Designing a minibinder against a FimD/PapC N-terminal domain

The target is a FimD/PapC N-terminal domain-containing protein from Serratia fonticola, and the sequence used may represent only one domain of it. The site combines the amino terminus, neighboring strands and a short helical turn. The binder is a helical miniprotein of 81 residues.

Target sequence: MPGTYLVGIYLNDSLVDTRDVSFVGVNGKLQPQLTASYLGNIGVKLAAFPPLQQLPVEQPVTDLGRYIPQAGSQFDFTQQRLNLSIPQAALSNEGASAG

Starting binder: MSEEEAFEAMMQKTMQMLNRYLFKKRERKGGDLTEKDLNKIIKVLEDGEEEDEDEEDLKLFSKEERKIAKDLLEYFLKEKQ

Folding the sequences together gives this model.
Amino acid sequence: MPGTYLVGIYLNDSLVDTRDVSFVGVNGKLQPQLTASYLGNIGVKLAAFPPLQQLPVEQPVTDLGRYIPQAGSQFDFTQQRLNLSIPQAALSNEGASAG
Amino acid sequence: MSEEEAFEAMMQKTMQMLNRYLFKKRERKGGDLTEKDLNKIIKVLEDGEEEDEDEEDLKLFSKEERKIAKDLLEYFLKEKQ
């Protein structure tokens, strides 16, 4: 069911934020609507991924793995977790400091 | 509003209410909700038995919303398996 849900956002198993996130249905799964700017704020090296940098500020990033090889997201409704799996090579040092 | 649109609105409202309830429950517990915790909530939604303070918030769910919430929890528990 699409909608906006209150979740903890976990980057590689580390809690980095708690907020409402909008989700849409894609291929029978709920996909989070996060912007490239937000991903940069939590530690993604936007400079390493020009197609991600070129997205409009307000446009959600659908399918992280399309822009960041081997990255993905998984919504755990029963635990209110949005799990982001992002290779360390795609993360800045600032993103890793919270863990 | 058509019957289909009314049902979808009730499902969306119920899922958001359930998200907020579970978030509060997890926060009060201080850790992940176990399968045992979730099955207890399912039983309360089904039977209406209230065993602690956290379950008073489930009184805000209508009879129809409780049925929907129970089905949603069962669905998500099975999806993890």

All structures and binding effects here are computed and would need experiments to confirm them. Each variant is built on the best design so far, called the reference, and compared with it. Replacements are always in the binder, and a variant is carried forward only where stated.

The first variant changes Gln12 to Leu and Phe23 to Asn, both in helix 1. Gln12 grazes the target's amino terminus, while Phe23 rests against target Leu6, Thr18 and Gln80. Predicted binding is weaker. Leu12 remains peripheral, and Asn23 hydrogen bonds to the target's Leu6 backbone but leaves Thr18. The new bond may not repay the loss of a broad nonpolar ring.

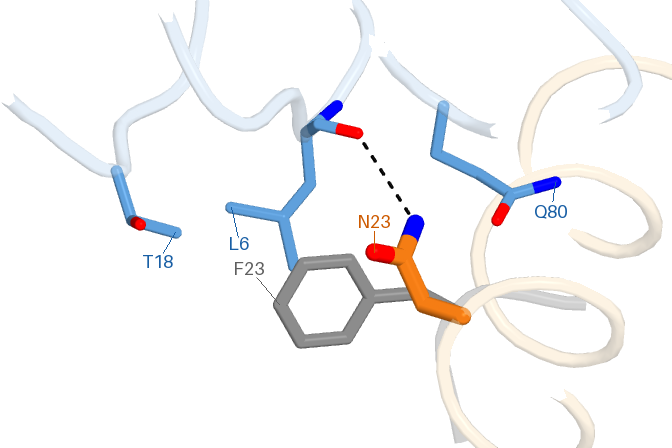
Phe23 to Asn beside target Leu6, Thr18 and Gln80, with the old side chain in gray, the new one in orange and target residues in blue. Throughout, dashed lines are the polar contacts of just the one model drawn; the description keeps to bonds found in a majority of the models.

Phe23 to Arg is paired with Arg26 to Glu. Arg26, further along helix 1, hydrogen bonds to target Tyr10 and sits near the like charge of target Arg81. The pair is predicted to be severely damaging, and no reliable complex emerges. Placing a charge against target Leu6 may outweigh any relief of repulsion.

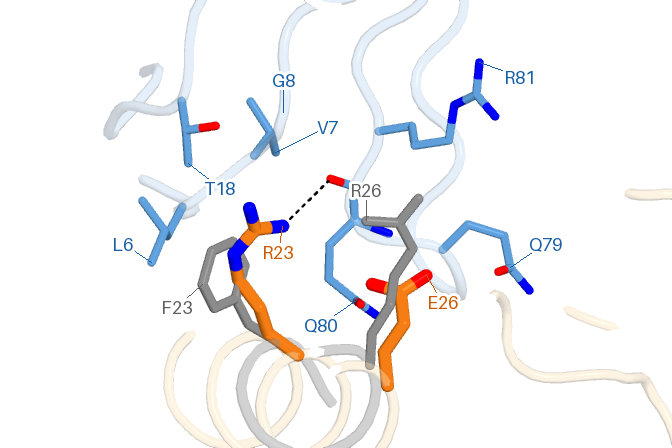
Phe23 to Arg and Arg26 to Glu, with target residues including Leu6, Thr18 and Arg81.

Another variant takes Met15 to Ala and Lys80 to Ile. Met15 touches target Met1, Tyr5 and Phe77, while Lys80, in helix 4, forms a salt bridge with target Asp76 and a hydrogen bond with Thr78. The combination is predicted to be tolerated, with no gain. Ala15 loses Phe77 and Ile80 simply leans on Thr78, suggesting that the lost interactions are dispensable.

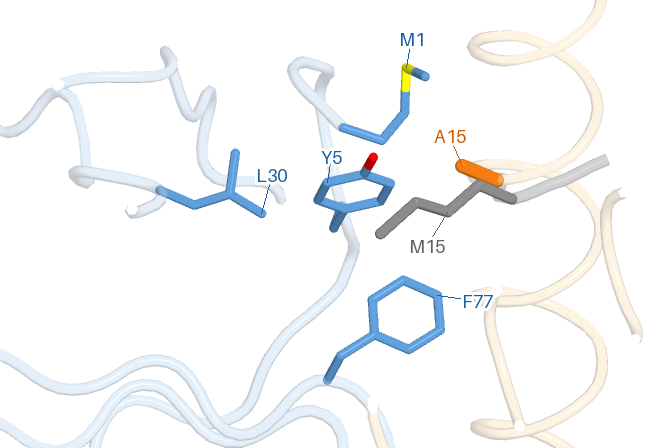
Met15 to Ala among target Met1, Tyr5, Leu30 and Phe77.

Asn19 to Val comes with Leu73 to His. Asn19, in helix 1, lies against target Tyr5 and Phe77 and hydrogen bonds to the Leu6 backbone. Leu73, in helix 4, has no lasting target contact. The result is computed to be highly unfavorable, with no dependable binding arrangement. Valine's side chain cannot hydrogen bond, although His73 might also disturb the binder's fold.

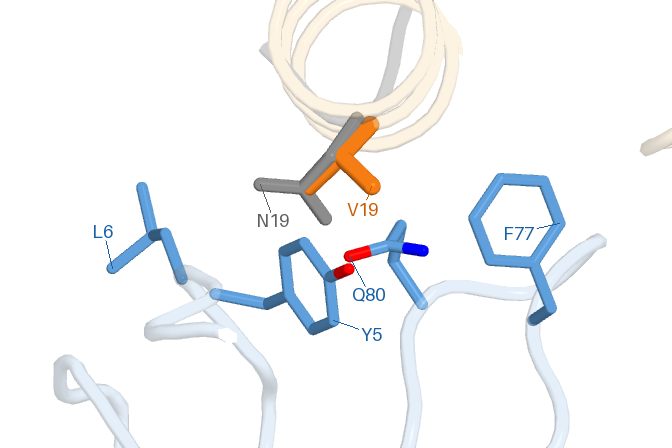
Asn19 to Val near target Tyr5, Leu6, Phe77 and Gln80.

Phe23 to Thr and Arg26 to Trp alter the residues facing target Leu6 and Tyr10, respectively. Predicted binding is much weaker, and the model cannot place the binder with confidence. Threonine may be too small to cover the patch beneath the phenyl ring, but the tryptophan could also be responsible.

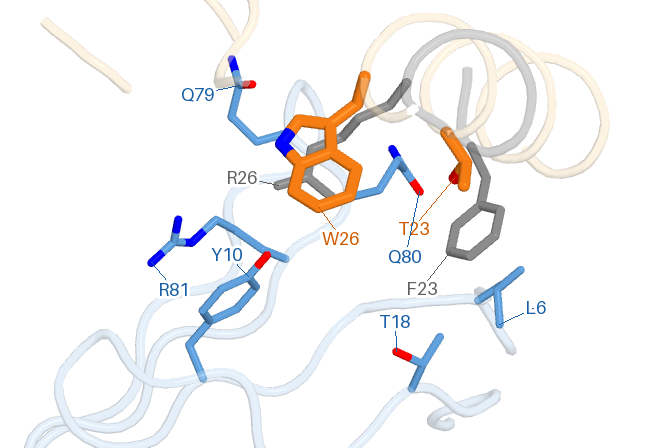
Phe23 to Thr and Arg26 to Trp, with target residues including Leu6, Tyr10 and Arg81.

Met15 to Tyr is combined with Asp71 to Glu. The methionine spans target Met1, Tyr5 and Phe77, whereas Asp71, in helix 4, makes no steady contact. This is computed to be favorable, and the variant becomes the reference. Tyr15 keeps Met1 and Tyr5, Glu71 stays off the target, and binder Leu72 now meets Phe77. The nonpolar surfaces may fit together better, though neither replacement is tested alone.

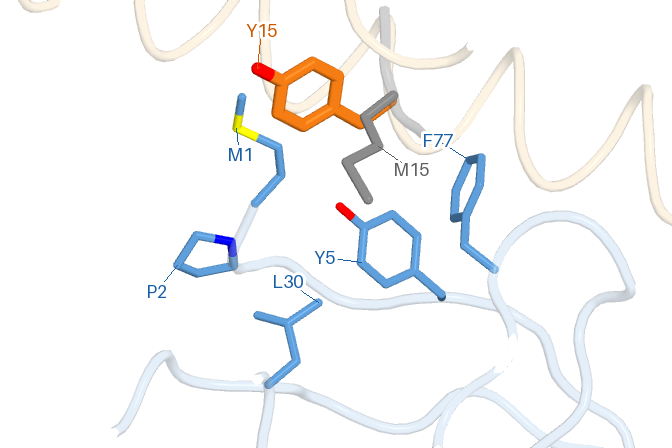
Met15 to Tyr beside target Met1, Pro2, Tyr5, Leu30 and Phe77.

The next variant takes Tyr15 to Met and Gln16 to Arg. Tyr15 covers target Met1 and Tyr5, and its neighbor Gln16 hydrogen bonds to the backbone of target Thr4. The pair is expected to hurt. Met15 regains Phe77 as binder Leu72 loses it, and Arg16 only brushes Thr4 and Tyr5. Either the altered packing or the missing hydrogen bond could account for this.

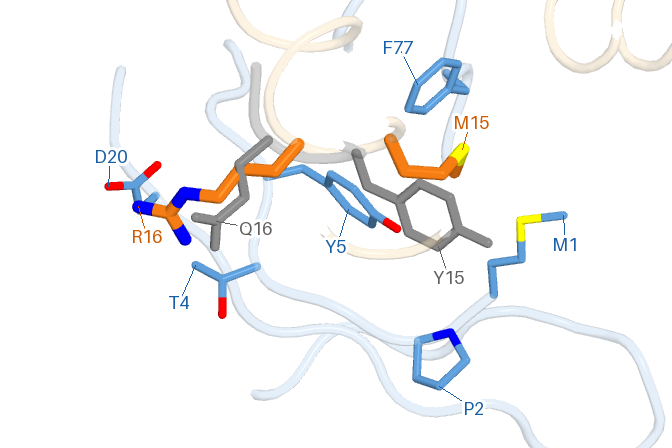
Tyr15 to Met and Gln16 to Arg, with target residues including Met1, Thr4, Tyr5 and Phe77.

Asn19 to Gly is joined by Leu22 to Phe. Asn19 bonds to the target's Leu6 backbone, and Leu22, a helical turn away, touches target Phe77. Predicted binding weakens. Phe22 reaches Thr78 as well, but Gly19 makes only faint contact, and the salt bridge between binder Arg20 and target Asp20 disappears. Glycine probably costs helix stability along with the hydrogen bond.

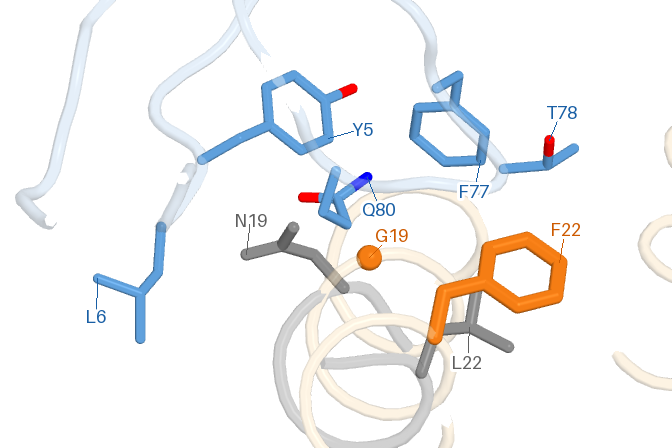
Asn19 to Gly and Leu22 to Phe near target Tyr5, Leu6, Phe77, Thr78 and Gln80.

Asp32 to Glu lengthens a residue in the loop after helix 1, where it touches target Gln79. The change is computed to be neutral, and the reference stands. Glu32 has the same charge and the same partner, so the extra length apparently matters little.

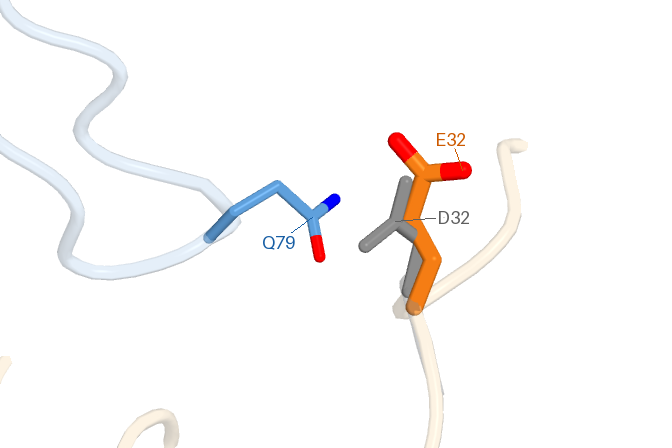
Asp32 to Glu next to target Gln79.

Leu72 to Glu changes a helix 4 residue that lies against target Met1 and Phe77. This is predicted to be damaging. Glu72 holds no steady contact, although binder Met11 and Tyr15 pick up Met1 and Phe77, respectively. As a lone replacement, it suggests that this greasy patch prefers a nonpolar partner to a carboxylate.

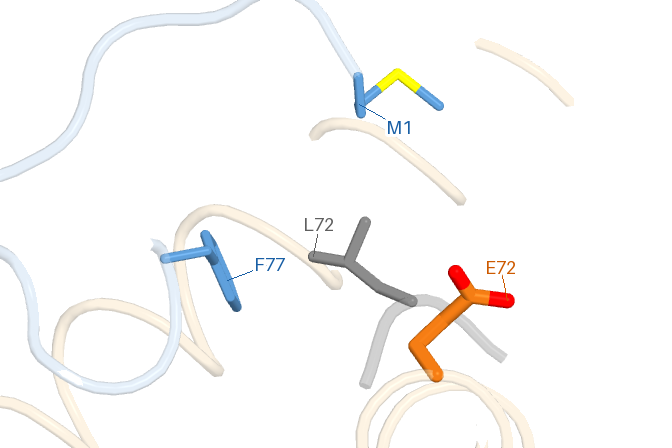
Leu72 to Glu beside target Met1 and Phe77.

Gln12 to Ser accompanies Arg20 to Asn. In the reference, Gln12 hydrogen bonds to the backbone of target Pro2, while Arg20 lies over target Leu6 and pairs with Asp20. The variant is expected to hurt greatly, and it yields no trustworthy complex. Both new side chains may be too short to reach those partners, and asparagine lacks the charge for a salt bridge.

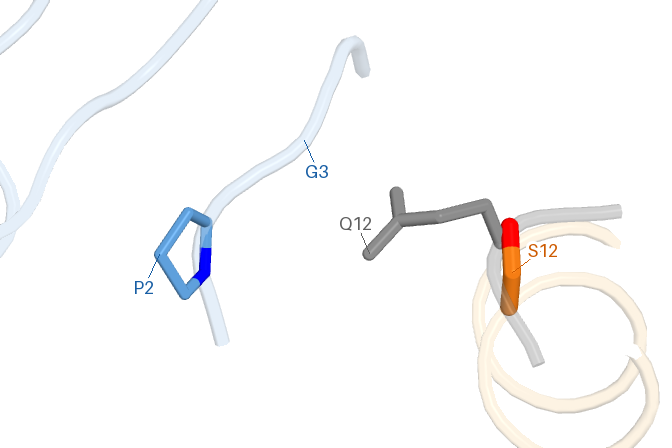
Gln12 to Ser near target Pro2 and Gly3.

Asn19 to Gln is tried with Arg26 to Thr. Asn19 bonds to the target's Leu6 backbone, and Arg26 now hydrogen bonds to target Gln79. The outcome is computed to be strongly unfavorable, leaving the binder's position uncertain. Glutamine keeps the amide but may overshoot the backbone, while threonine probably falls short of Gln79.

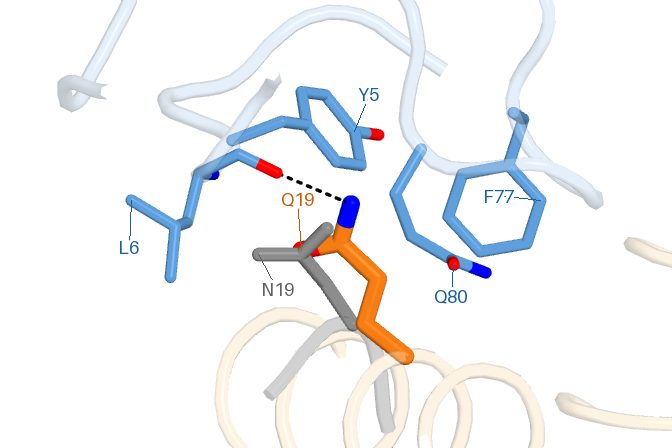
Asn19 to Gln among target Tyr5, Leu6, Phe77 and Gln80.

Arg20 to Trp and Asp32 to His alter the partner of target Leu6 and Asp20 and the partner of target Gln79. Predicted binding is far weaker. Trp20 only skims Leu6, His32 scarcely meets Gln79, and binder Leu72 leaves Phe77. Losing the salt bridge is a plausible cause, though the loop replacement may contribute.

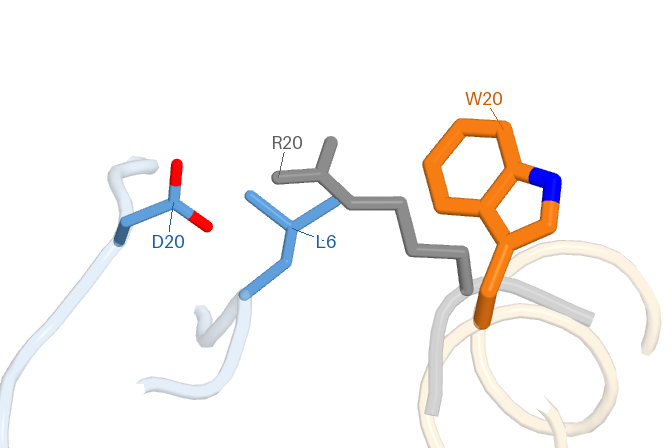
Arg20 to Trp beside target Leu6 and Asp20.

Tyr15 to Met returns, this time with Gln16 to Lys, replacing the ring over target Met1 and Tyr5 and the amide bonded to the Thr4 backbone. The pair is computed to be unfavorable. Met15 again takes Phe77 as binder Leu72 loses it, and Lys16 makes only glancing contact. Like arginine, lysine seems a poor substitute for the amide, but the change at position 15 clouds both comparisons.

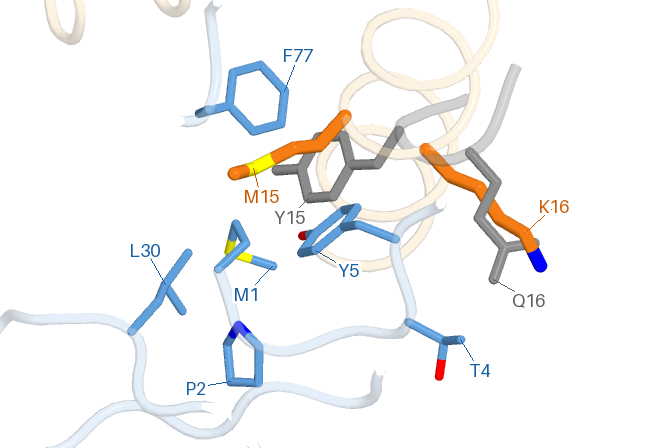
Tyr15 to Met and Gln16 to Lys, with target residues including Met1, Thr4, Tyr5 and Phe77.

Tyr15 to Trp and Asp32 to Ala change the residue over target Met1 and Tyr5 and the one beside target Gln79. Together they are expected to hurt. Trp15 adds contact with Phe77, while Ala32 nearly loses Gln79. The larger ring may fit less well, or the loop may miss its acidic side chain.

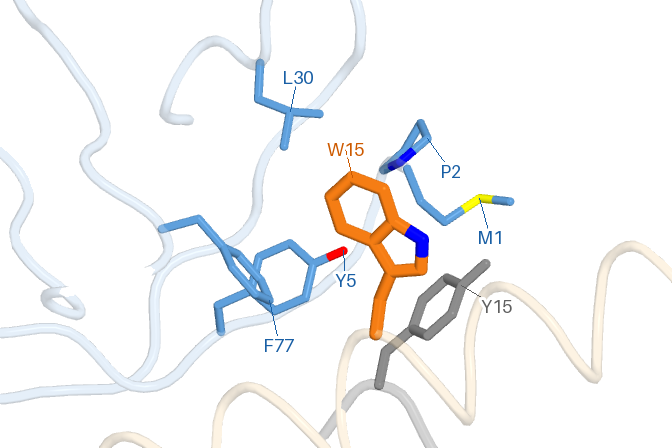
Tyr15 to Trp among target Met1, Pro2, Tyr5, Leu30 and Phe77.

Phe76 to Leu changes a helix 4 residue that touches target Leu30 and Phe77. It is predicted to be advantageous and enters the reference. Leu76 keeps Phe77 and exchanges Leu30 for Thr78. A smaller nonpolar side chain may let the helix settle more comfortably against the target's helical turn.

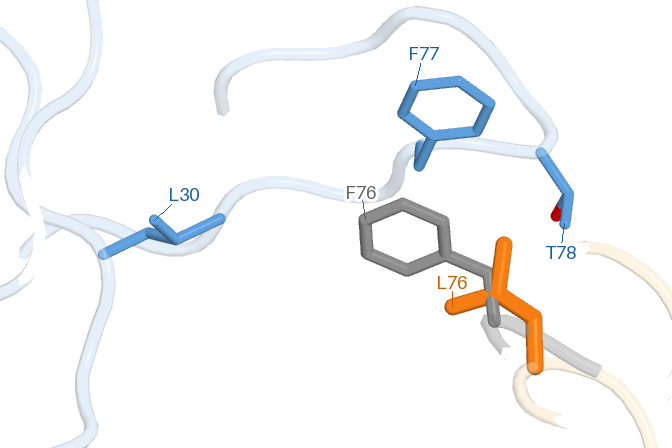
Phe76 to Leu near target Leu30, Phe77 and Thr78.

Leu18 to Ile reshapes a helix 1 residue resting on target Phe77. Predicted binding is weaker. Ile18 still touches the ring, but binder Leu22 no longer does. Branching closer to the backbone likely disturbs the packing around it.

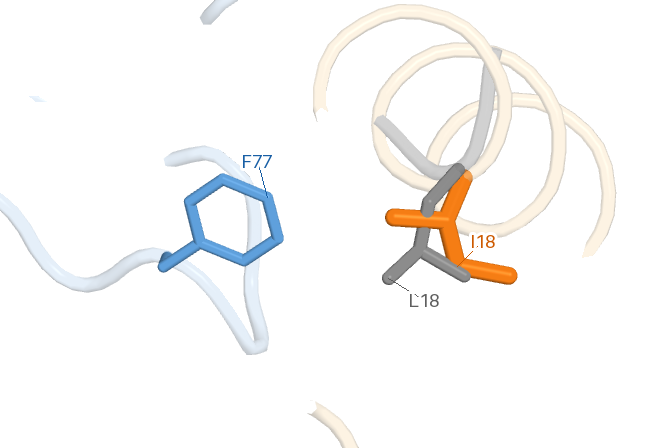
Leu18 to Ile against target Phe77.

Leu33 to Tyr is paired with Glu35 to Leu. Leu33, in the loop, hydrogen bonds through its backbone to target Gln79, and Glu35, in helix 2, has no persistent target contact. The pair is expected to help and is carried forward. Tyr33 keeps the backbone bond, Leu35 stays clear of the target, and binder Arg26 loses a hydrogen bond to Gln79. These contacts do not explain the gain.

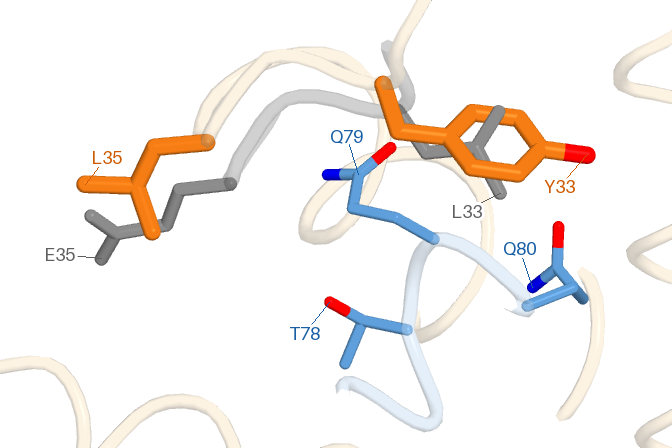
Leu33 to Tyr and Glu35 to Leu near target Thr78, Gln79 and Gln80.

This last variant is the best overall, with a confidently modelled interface and much stronger predicted binding than the start. It carries Met15 to Tyr, Leu33 to Tyr, Glu35 to Leu, Asp71 to Glu and Phe76 to Leu.

Final binder: MSEEEAFEAMMQKTYQMLNRYLFKKRERKGGDYTLKDLNKIIKVLEDGEEEDEDEEDLKLFSKEERKIAKELLEYLLKEKQ

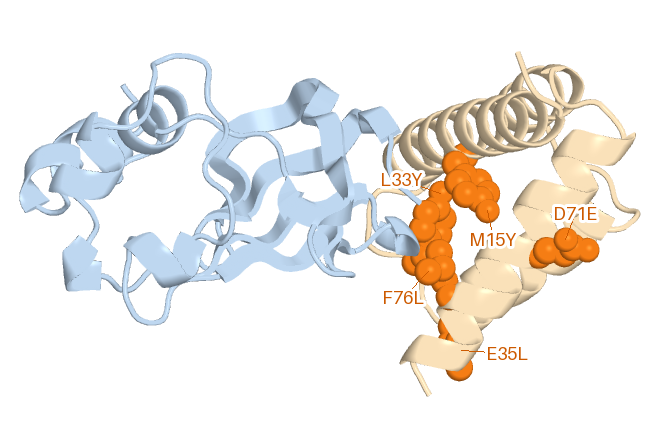
The final complex, with the target in pale blue, the binder in pale orange and side chains that differ from the start as orange spheres.

The predictions favor a binder that surrounds target Phe77 with leucines at positions 18, 22, 72 and 76. Single replacements favor leucine over isoleucine at 18, over glutamate at 72 and over phenylalanine at 76. The best design also covers target Met1 and Tyr5 with Tyr15, and target Leu6 and Thr18 with Phe23.

On the polar side, the models favor amides at binder positions 12, 16 and 19 facing the target's backbone, especially Asn19, and Arg20 opposite target Asp20. They also favor keeping Arg26 and an acidic residue at 32 near target Gln79 and Arg81. These preferences rest mostly on paired replacements and are less certain. The predictions argue against polar side chains at 23, a negative charge at 72, and giving up the backbone hydrogen bonds or the Arg20 salt bridge.